Mutations in a minibinder against a Haliscomenobacter AIG2 family protein

The target is an AIG2 family protein from Haliscomenobacter.

Target sequence: MESHLFVYGTLMIGVESRMAGLLQRNSKWLGSACIPGLLYDLGRYPGAQWIPEHPQKVYGQIFLLHDPEFLLVHLDEYEGIDPQFPDAGEYVRKLIPAFLEDENRMVNTWFYHFNQPSKKLKLIESGRYLDYYPQKPAHLDFIRTG

Starting binder sequence: QELIDPYEFLRTFNFREFFRAFRRKPPGDWDEEDVRKLRAMIEFQRARARELRASGDPEDLAKADEIERLIGRYERALAAR

The two are predicted to dock like this:
């Protein structure tokens, strides 16, 4: 099973949430990374879509998971994925190439792809969670209670 | 059934709480709120499938077929409770 995970939102280093803590305790942070795609504002948290060869990027981080078979079960639950209906949820977990910036190399990574209609959602043009969310009240409430 | 604006649904519906609750209870234990949320999810997924079919793209048509199969499983669970 692939051991690398690309995250772009509430699971990143610097986010004070229970699940970000769980990820950090069960993985090795490898560095800042990006994928071609678009980052959307869902109100309380973001959703990203991987779009190969898109000129815009979504920026995030890559983690090396110590035990991906165990940890991904917990992360899937956090992302609202029901294993009986994996394509009905807000996100689907996909394997995609991500660019590990400081090491200048592509890495195959697990990624939570936003799997719902997006054409009327607000685009976060920078592609960066940290430019948009850290001071927003609905988001802060979500990470404290989620 | 009631038509649902899929973008308002995305902004207001708690997917994580819904799927967690749905897995914890057999259909016989669902209360009226559980049933209401599941019916709203079904209508949302119908709207999503309609949008996908309207694109005409073969990949979108395949996804719409999968969504309709999942709607069928939800409806059977409602009927069996």
């Amino acid at each position: 099973m692939e051991s690398h995970l690309f995250v772009y939102g509430t699971l990143m280093i610097g986010v004070e949430s229970r699940m970000a803590g769980l990820l950090q305790r069960n993985s090795k942070w490898l560095g800042s990374a990006c994928i071609p795609g678009l980052l959307y504002d869902l109100g309380r948290y973001p959703g990203a879509q991987w779009i190969p060869e898109h000129p815009q990027k979504v920026y995030g981080q890559i983690f090396l998971l110590h035990d991906p078979e165990f940890l991904l079960v917990h992360l899937d639950e956090y992302e609202g994925i029901d294993p009986q209906f994996p394509d009905a949820g807000e996100y689907v977990r996909k394997l995609i190439p991500a660019f590990l910036e400081d090491e200048n190399r592509m890495v195959n990574t697990w990624f939570y792809h936003f799997n719902q209609p997006s054409k009327k959602l607000k685009l976060i043009e920078s592609g960066r969670y940290l430019d948009y969310y850290p001071q927003k009240p609905a988001h802060l409430d979500f990470i404290r209670t989620g | 059934q009631e038509l649902i604006d899929p973008y308002e649904f995305l902004r207001t519906f708690n997917f994580r709480e819904f799927f967690r609750a749905f897995r914890r209870k057999p259909p016989g234990d669902w209360d009226e709120e559980d049933v209401r949320k599941l019916r709203a999810m079904i209508e949302f997924q119908r709207a999503r499938a309609r949008e996908l079919r309207a694109s005409g793209d073969p990949e979108d048509l395949a996804k719409a077929d999968e969504i309709e199969r999942l709607i069928g499983r939800y409806e059977r669970a409602l009927a069996a409770r």

All structures are computed models, and the changes in binding estimated from them have not been tested by experiment.

The first step combines Phe44→Gln and Arg73→Tyr in the binder, and the variant is predicted to bind worse than the starting design. Originally, Phe44 in helix 3 rests against target Gln116, and Arg73 in helix 4 against target Phe85. The variant cannot be placed reliably on the target, so its contacts and each mutation's share of the loss are unknown. The starting design remains the current lead.

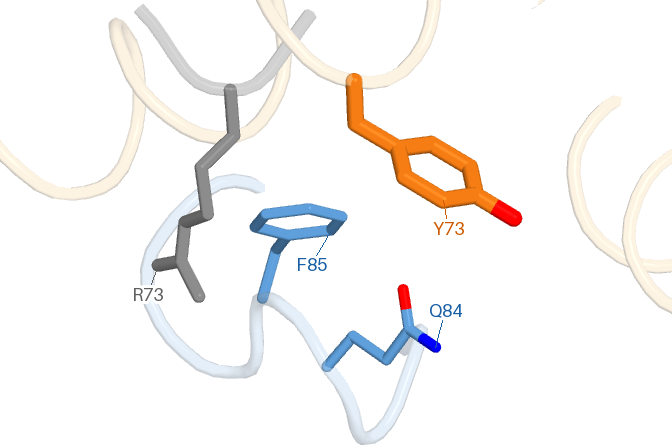
Arg73→Tyr beside target Gln84 and Phe85, with the old side chain in gray, the new one in orange and target residues in blue. In every panel, a dashed line is a polar contact in that particular model; the description keeps to bonds found in a majority of the models.

Pro6→Tyr with Leu70→Lys is computed to be unfavorable. Binder Pro6 has no consistent partner, whereas Leu70 in helix 4 lies against target Phe85 and Ala88. A charge may be poorly suited to this nonpolar contact, but the variant's binding mode is uncertain and the mutations are not separated.

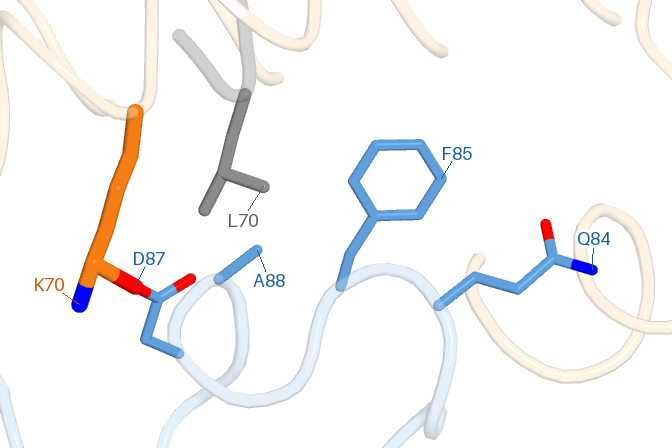
Leu70→Lys near target Phe85, Asp87 and Ala88.

Phe15→Lys, in helix 2, leaves predicted binding about the same. The lysine keeps the ring's contact with target Glu90, adds a salt bridge to it and hydrogen-bonds to target Tyr45. Losses elsewhere may offset these gains: binder Leu10 leaves target Phe114, and the backbone of binder Phe13 loses its hydrogen bond to target Arg44. The mutation is not kept.

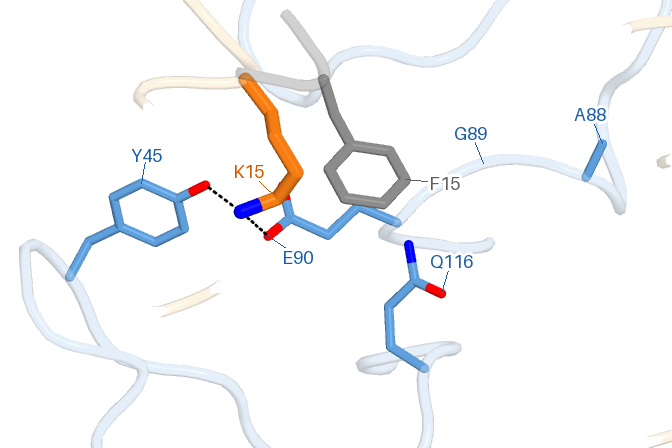
Phe15→Lys among target Tyr45, Glu90 and Gln116.

Together, Glu32→Asp and Phe44→Tyr are computed to be neutral and are not carried forward. Binder position 32 has no lasting target contact with either side chain. Tyr44 still lies against target Gln116 and adds a hydrogen bond to it, while binder Leu10 loses target Phe114. The site appears to accept another aromatic ring, with no evident reward for the extra bond.

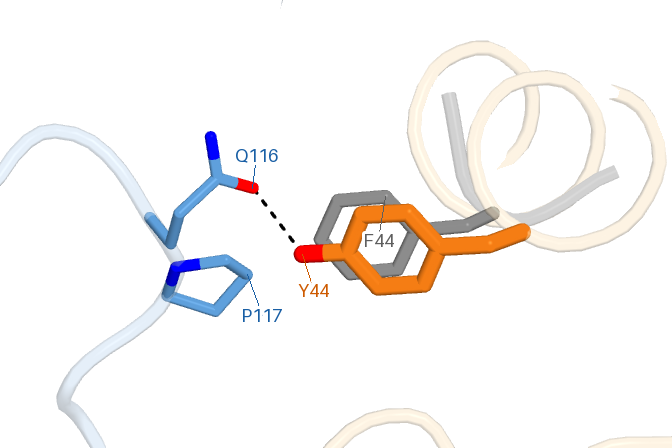
Phe44→Tyr beside target Gln116 and Pro117.

With Arg48→Trp in helix 3, the design is predicted to bind better and becomes the current lead. The arginine contacts target Asn115 and Gln116 and hydrogen-bonds to the asparagine's side chain and backbone. Tryptophan gives up those bonds and covers target Gln116 and Pro117. Aromatic rings pair well with proline, which plausibly explains the gain. Binder Phe15 also reaches target Gln116, binder Arg23 meets target Pro83, and binder Asp60 forms a salt bridge with target Lys119.

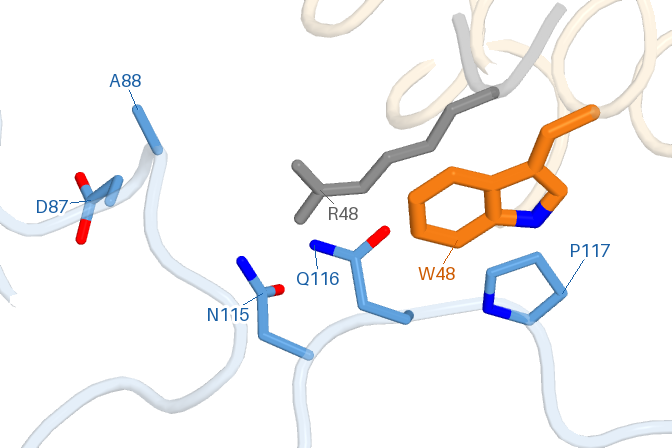
Arg48→Trp next to target Asn115, Gln116 and Pro117.

The next step, Arg23→Lys plus Ser55→Arg, is computed to be unfavorable and is dropped. Arg23 in helix 2 hydrogen-bonds to the backbone of target Ile81 and leans on target Pro83, while the shorter lysine only grazes the proline. Ser55 in helix 3 scarcely reaches target Lys119, but arginine presses a like charge against it. Either the lost bond or the repulsion could be responsible.

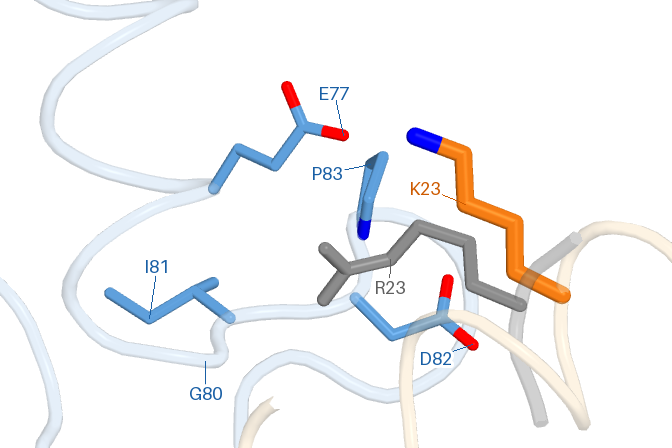
Arg23→Lys near target Ile81, Asp82 and Pro83.

A variant carrying Tyr7→Asp and Trp48→Met is predicted to bind far worse. In the current lead, Tyr7 in helix 1 lies along target Pro117, Ser118, Lys120 and Leu121 and hydrogen-bonds to that loop's backbone, while Trp48 covers target Gln116 and Pro117. Removing both rings from one target loop may be too costly, although no dependable model of the new complex emerges.

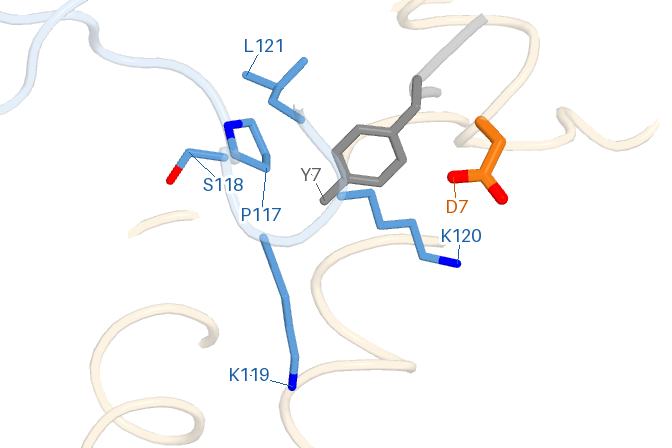
Tyr7→Asp along the target loop from Pro117 to Leu121.

Asn14→Asp with Phe15→Gln is computed to be favorable, and both join Trp48 in the current lead. In the binder loop before helix 2, Asn14 only brushes target Arg44, whereas aspartate settles against it with a complementary charge. Gln15 stays against target Glu90 and replaces the ring's packing against target Gln116 with a hydrogen bond. Neighboring binder Arg16 gains contact with target Tyr45 and a hydrogen bond to target Tyr91. Both mutations seem suited to this polar patch, but neither can be credited alone.

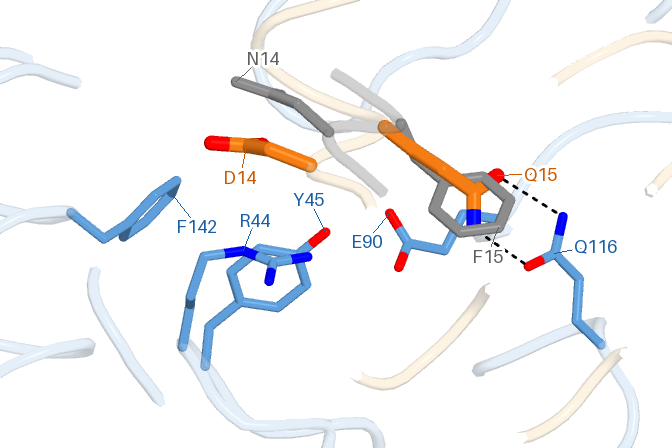
Asn14→Asp and Phe15→Gln with target Arg44, Tyr45, Glu90 and Gln116.

Tyr7→Arg makes no appreciable difference to predicted binding, so tyrosine stays. The arginine leaves target residues Pro117 to Leu121 for a salt bridge with target Glu90, and binder Leu10 loses target Gln116 and Pro117. The new charge pair may compensate, or the tyrosine's contacts may be worth less than they appear.

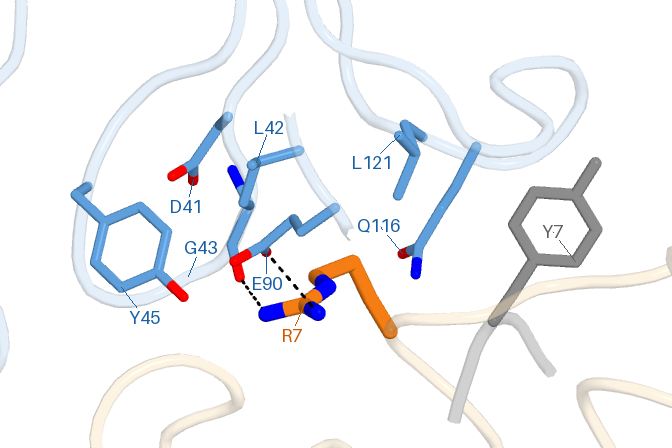
Tyr7→Arg with target Tyr45, Glu90, Gln116 and Leu121.

Pairing Tyr7→Asp with Lys63→Leu gives a design predicted to bind worse than the current lead. Of the tyrosine's partners, aspartate retains only target Lys120. In helix 4, Lys63 hydrogen-bonds to target Asn115, whereas leucine rests against target Asp87. Binder Leu10 also loses target Pro117. Asp7 has now appeared in two unfavorable pairs, which casts suspicion on it without isolating its effect.

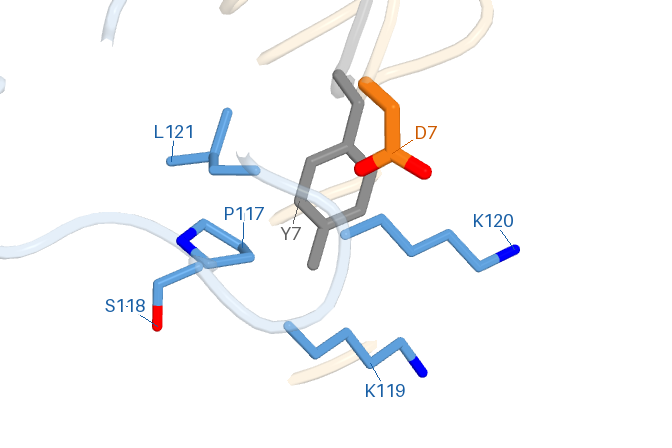
Tyr7→Asp beside target Pro117, Lys120 and Leu121.

On its own, Tyr7→Ser is computed to be neutral and is not adopted. Like aspartate, serine touches only target Lys120 and lacks the tyrosine's hydrogen bond to the backbone of target Lys119. The ring thus appears dispensable here, and its removal alone does not explain the previous step.

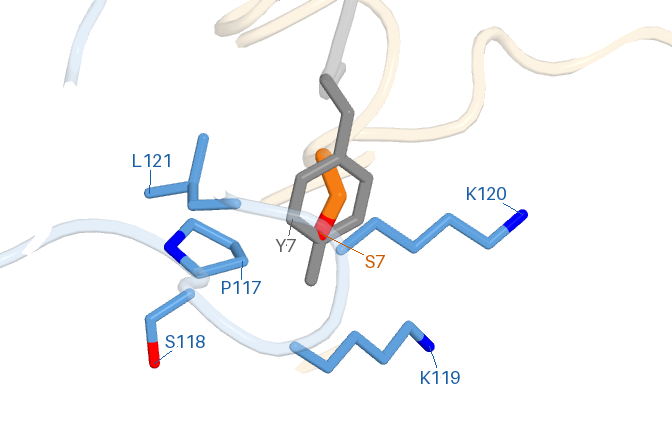
Tyr7→Ser alongside target residues Pro117 to Leu121.

Arg16→Leu and Arg24→His, both in helix 2, are together computed to be unfavorable and are discarded. Arg16 forms a salt bridge with target Glu79 and hydrogen bonds with target Tyr78 and Tyr91. Leucine contacts target Tyr45, Glu79 and Phe142 without those polar bonds. His24, at a previously unengaged position, hydrogen-bonds to target Glu77. The binder also shifts, parting its Asp14 from target Arg44 and its Leu10 from target Phe114, so the cost may lie outside the mutated sites.

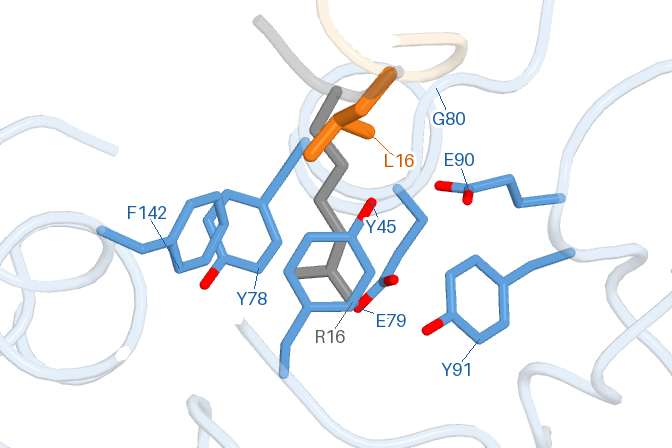
Arg16→Leu among target Tyr45, Tyr78, Glu79, Tyr91 and Phe142.

With Arg16→Met and Lys63→Asn, the design is predicted to bind about as well as the current lead, which is retained. Methionine fits against target Tyr45, Glu79, Tyr91 and Phe142 but makes none of the arginine's polar bonds. Asn63 loses the hydrogen bond to target Asn115 and only skims the surface. Either those bonds matter little, or new ones compensate, from binder Gln45 and Trp48 to the backbone of target Ala88 and Asn115, respectively.

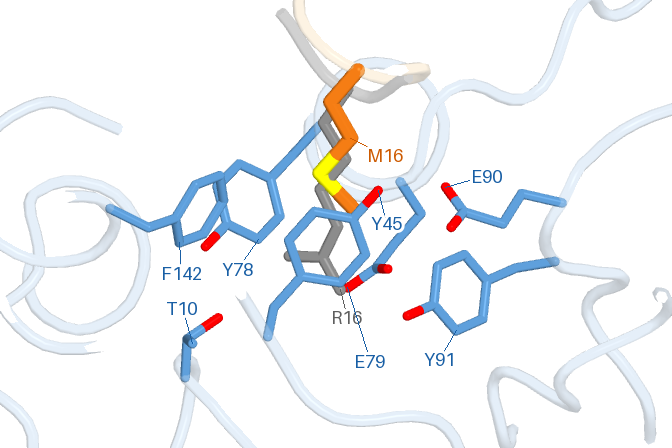
Arg16→Met among target Tyr45, Glu79, Tyr91 and Phe142.

Leu3→Pro together with Lys63→Leu is computed to be favorable, and both enter the current lead. Leu63 again exchanges the hydrogen bond to target Asn115 for packing against target Asp87, and binder Phe19 gains target Glu77 and Ile81. Binder position 3 makes no regular target contact before or after, so any contribution from proline is probably indirect, perhaps through stiffening its loop. The result also points further toward Asp7 as the liability in the earlier pairing with Leu63.

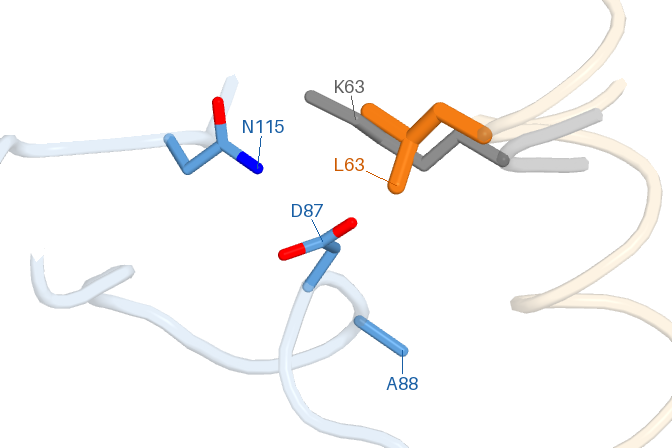
Lys63→Leu near target Asp87, Ala88 and Asn115.

After Arg16→Ala and Phe19→Val, the design is predicted to bind better and takes over as the current lead. Alanine forfeits the salt bridge to target Glu79 and the hydrogen bond to target Tyr78, making only marginal contact. Valine keeps target Gly80 and Asp82 but releases target Glu77 and Ile81. Meanwhile, binder Arg20 gains hydrogen bonds to the backbone of target Glu77 and Tyr78. The smaller side chains may let helix 2 present this arginine better, though their separate effects are unknown.

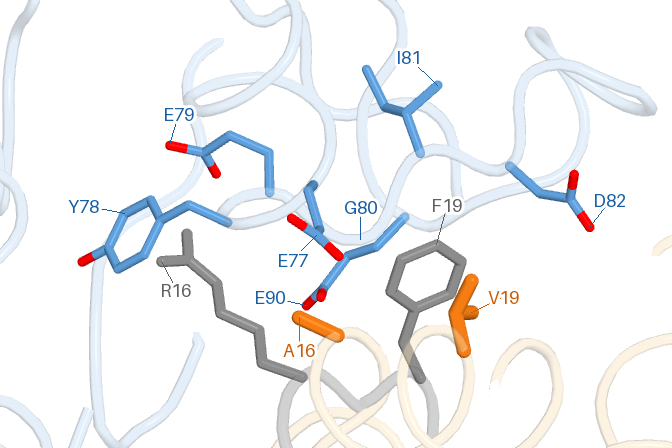
Arg16→Ala and Phe19→Val facing target residues Glu77 to Asp82.

The single mutation Phe44→Gln is computed to be strongly unfavorable. In the current lead the ring sits against target Gln116 and Pro117, and with glutamine the binder has no well-defined placement. Since tyrosine was tolerated, an aromatic face seems to be what this site needs. The same mutation may account for the loss in the first step.

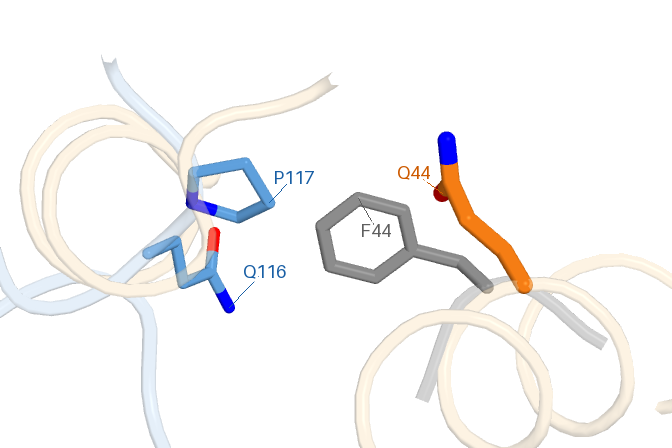
Phe44→Gln, overlaid on the current lead's pose, beside target Gln116 and Pro117.

Combining Gln15→Lys with Leu63→Gln yields a variant predicted to bind far worse than the current lead. Lys15 abandons target Glu90 and Gln116 for target Tyr45, Phe142 and a salt bridge with Glu79. Gln63 trades target Asp87 for a hydrogen bond to the backbone of target Asn115. Binder Val19 loses target Gly80 and Asp82, and the backbone bond to target Arg44 passes from binder Phe13 to Thr12. Lys15 was neutral in the starting design, so the loss may reflect its altered surroundings, the removal of Leu63, or both.

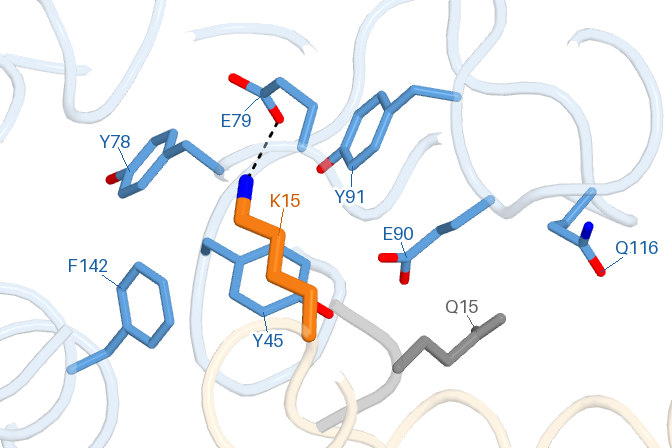
Gln15→Lys with target Tyr45, Glu79, Glu90, Gln116 and Phe142.

Arg23→Pro with Phe44→Asn is computed to be highly unfavorable. In the current lead, Arg23 forms a salt bridge with target Asp82 and touches target Pro83, while Phe44 covers target Gln116 and Pro117. The variant's contacts cannot be assigned with confidence. Proline cannot form that salt bridge and may distort helix 2, but the result for Gln44 suggests that losing the ring could suffice.

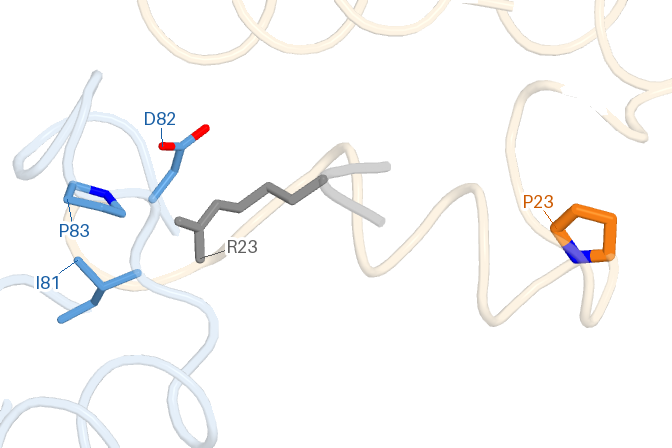
Arg23→Pro, overlaid on the current lead's pose, near target Ile81, Asp82 and Pro83.

Leu10→Trp and Trp48→Leu produce a design predicted to bind much worse, and neither is kept. Leu10 in helix 1 nestles against target Phe114, Gln116 and Pro117, sharing the latter two with binder Trp48. Tryptophan may be too bulky at position 10, or leucine too small at 48. The modeled complex is too uncertain to distinguish these explanations.

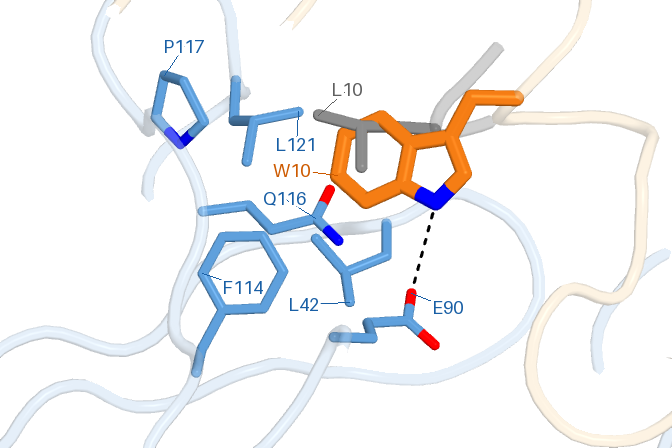
Leu10→Trp among target Phe114, Gln116, Pro117 and Leu121.

The best design overall carries Leu3→Pro, Asn14→Asp, Phe15→Gln, Arg16→Ala, Phe19→Val, Arg48→Trp and Lys63→Leu. It is predicted to bind far better than the starting design, with a confidently modeled interface.

Final binder sequence: QEPIDPYEFLRTFDQAEFVRAFRRKPPGDWDEEDVRKLRAMIEFQRAWARELRASGDPEDLALADEIERLIGRYERALAAR

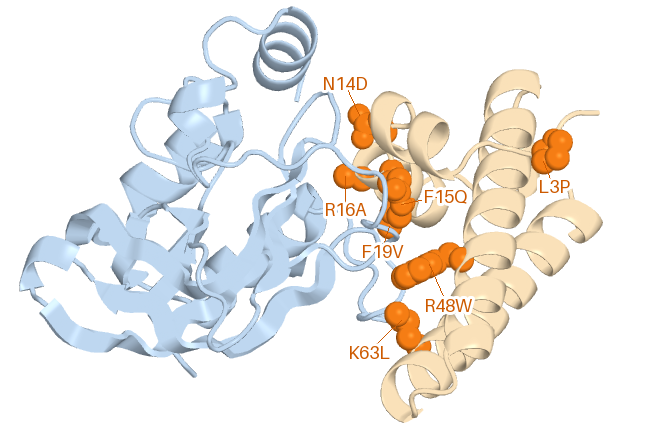
The final complex, with the target in pale blue, the binder in pale orange and side chains that differ from the start as orange spheres.

Above all, the predictions favor aromatic side chains against target Gln116 and Pro117: phenylalanine or tyrosine at binder position 44 and tryptophan at 48, with Leu10 alongside. Binder Tyr7 touches much of the same loop, yet serine or arginine serves about as well. On the evidence of paired mutations, the predictions also favor Asp14 and Gln15 near target Arg44, Glu90 and Gln116, leucine at 63 against target Asp87, and small residues at 16 and 19. In that setting, binder Arg20 bonds to the backbone of target Glu77 and Tyr78, binder Arg23 and Arg73 pair with target Asp82, and binder Leu70 covers target Phe85.

The clearest change to avoid is a polar amide in place of the ring at binder position 44. Aspartate at 7, tryptophan at 10, methionine or leucine at 48, lysine at 70, replacement of Arg23 and a positive charge beside target Lys119 are also suspect, although each appears only in pairs. Added hydrogen bonds and salt bridges do not reliably improve predicted binding, particularly when existing packing is lost with them.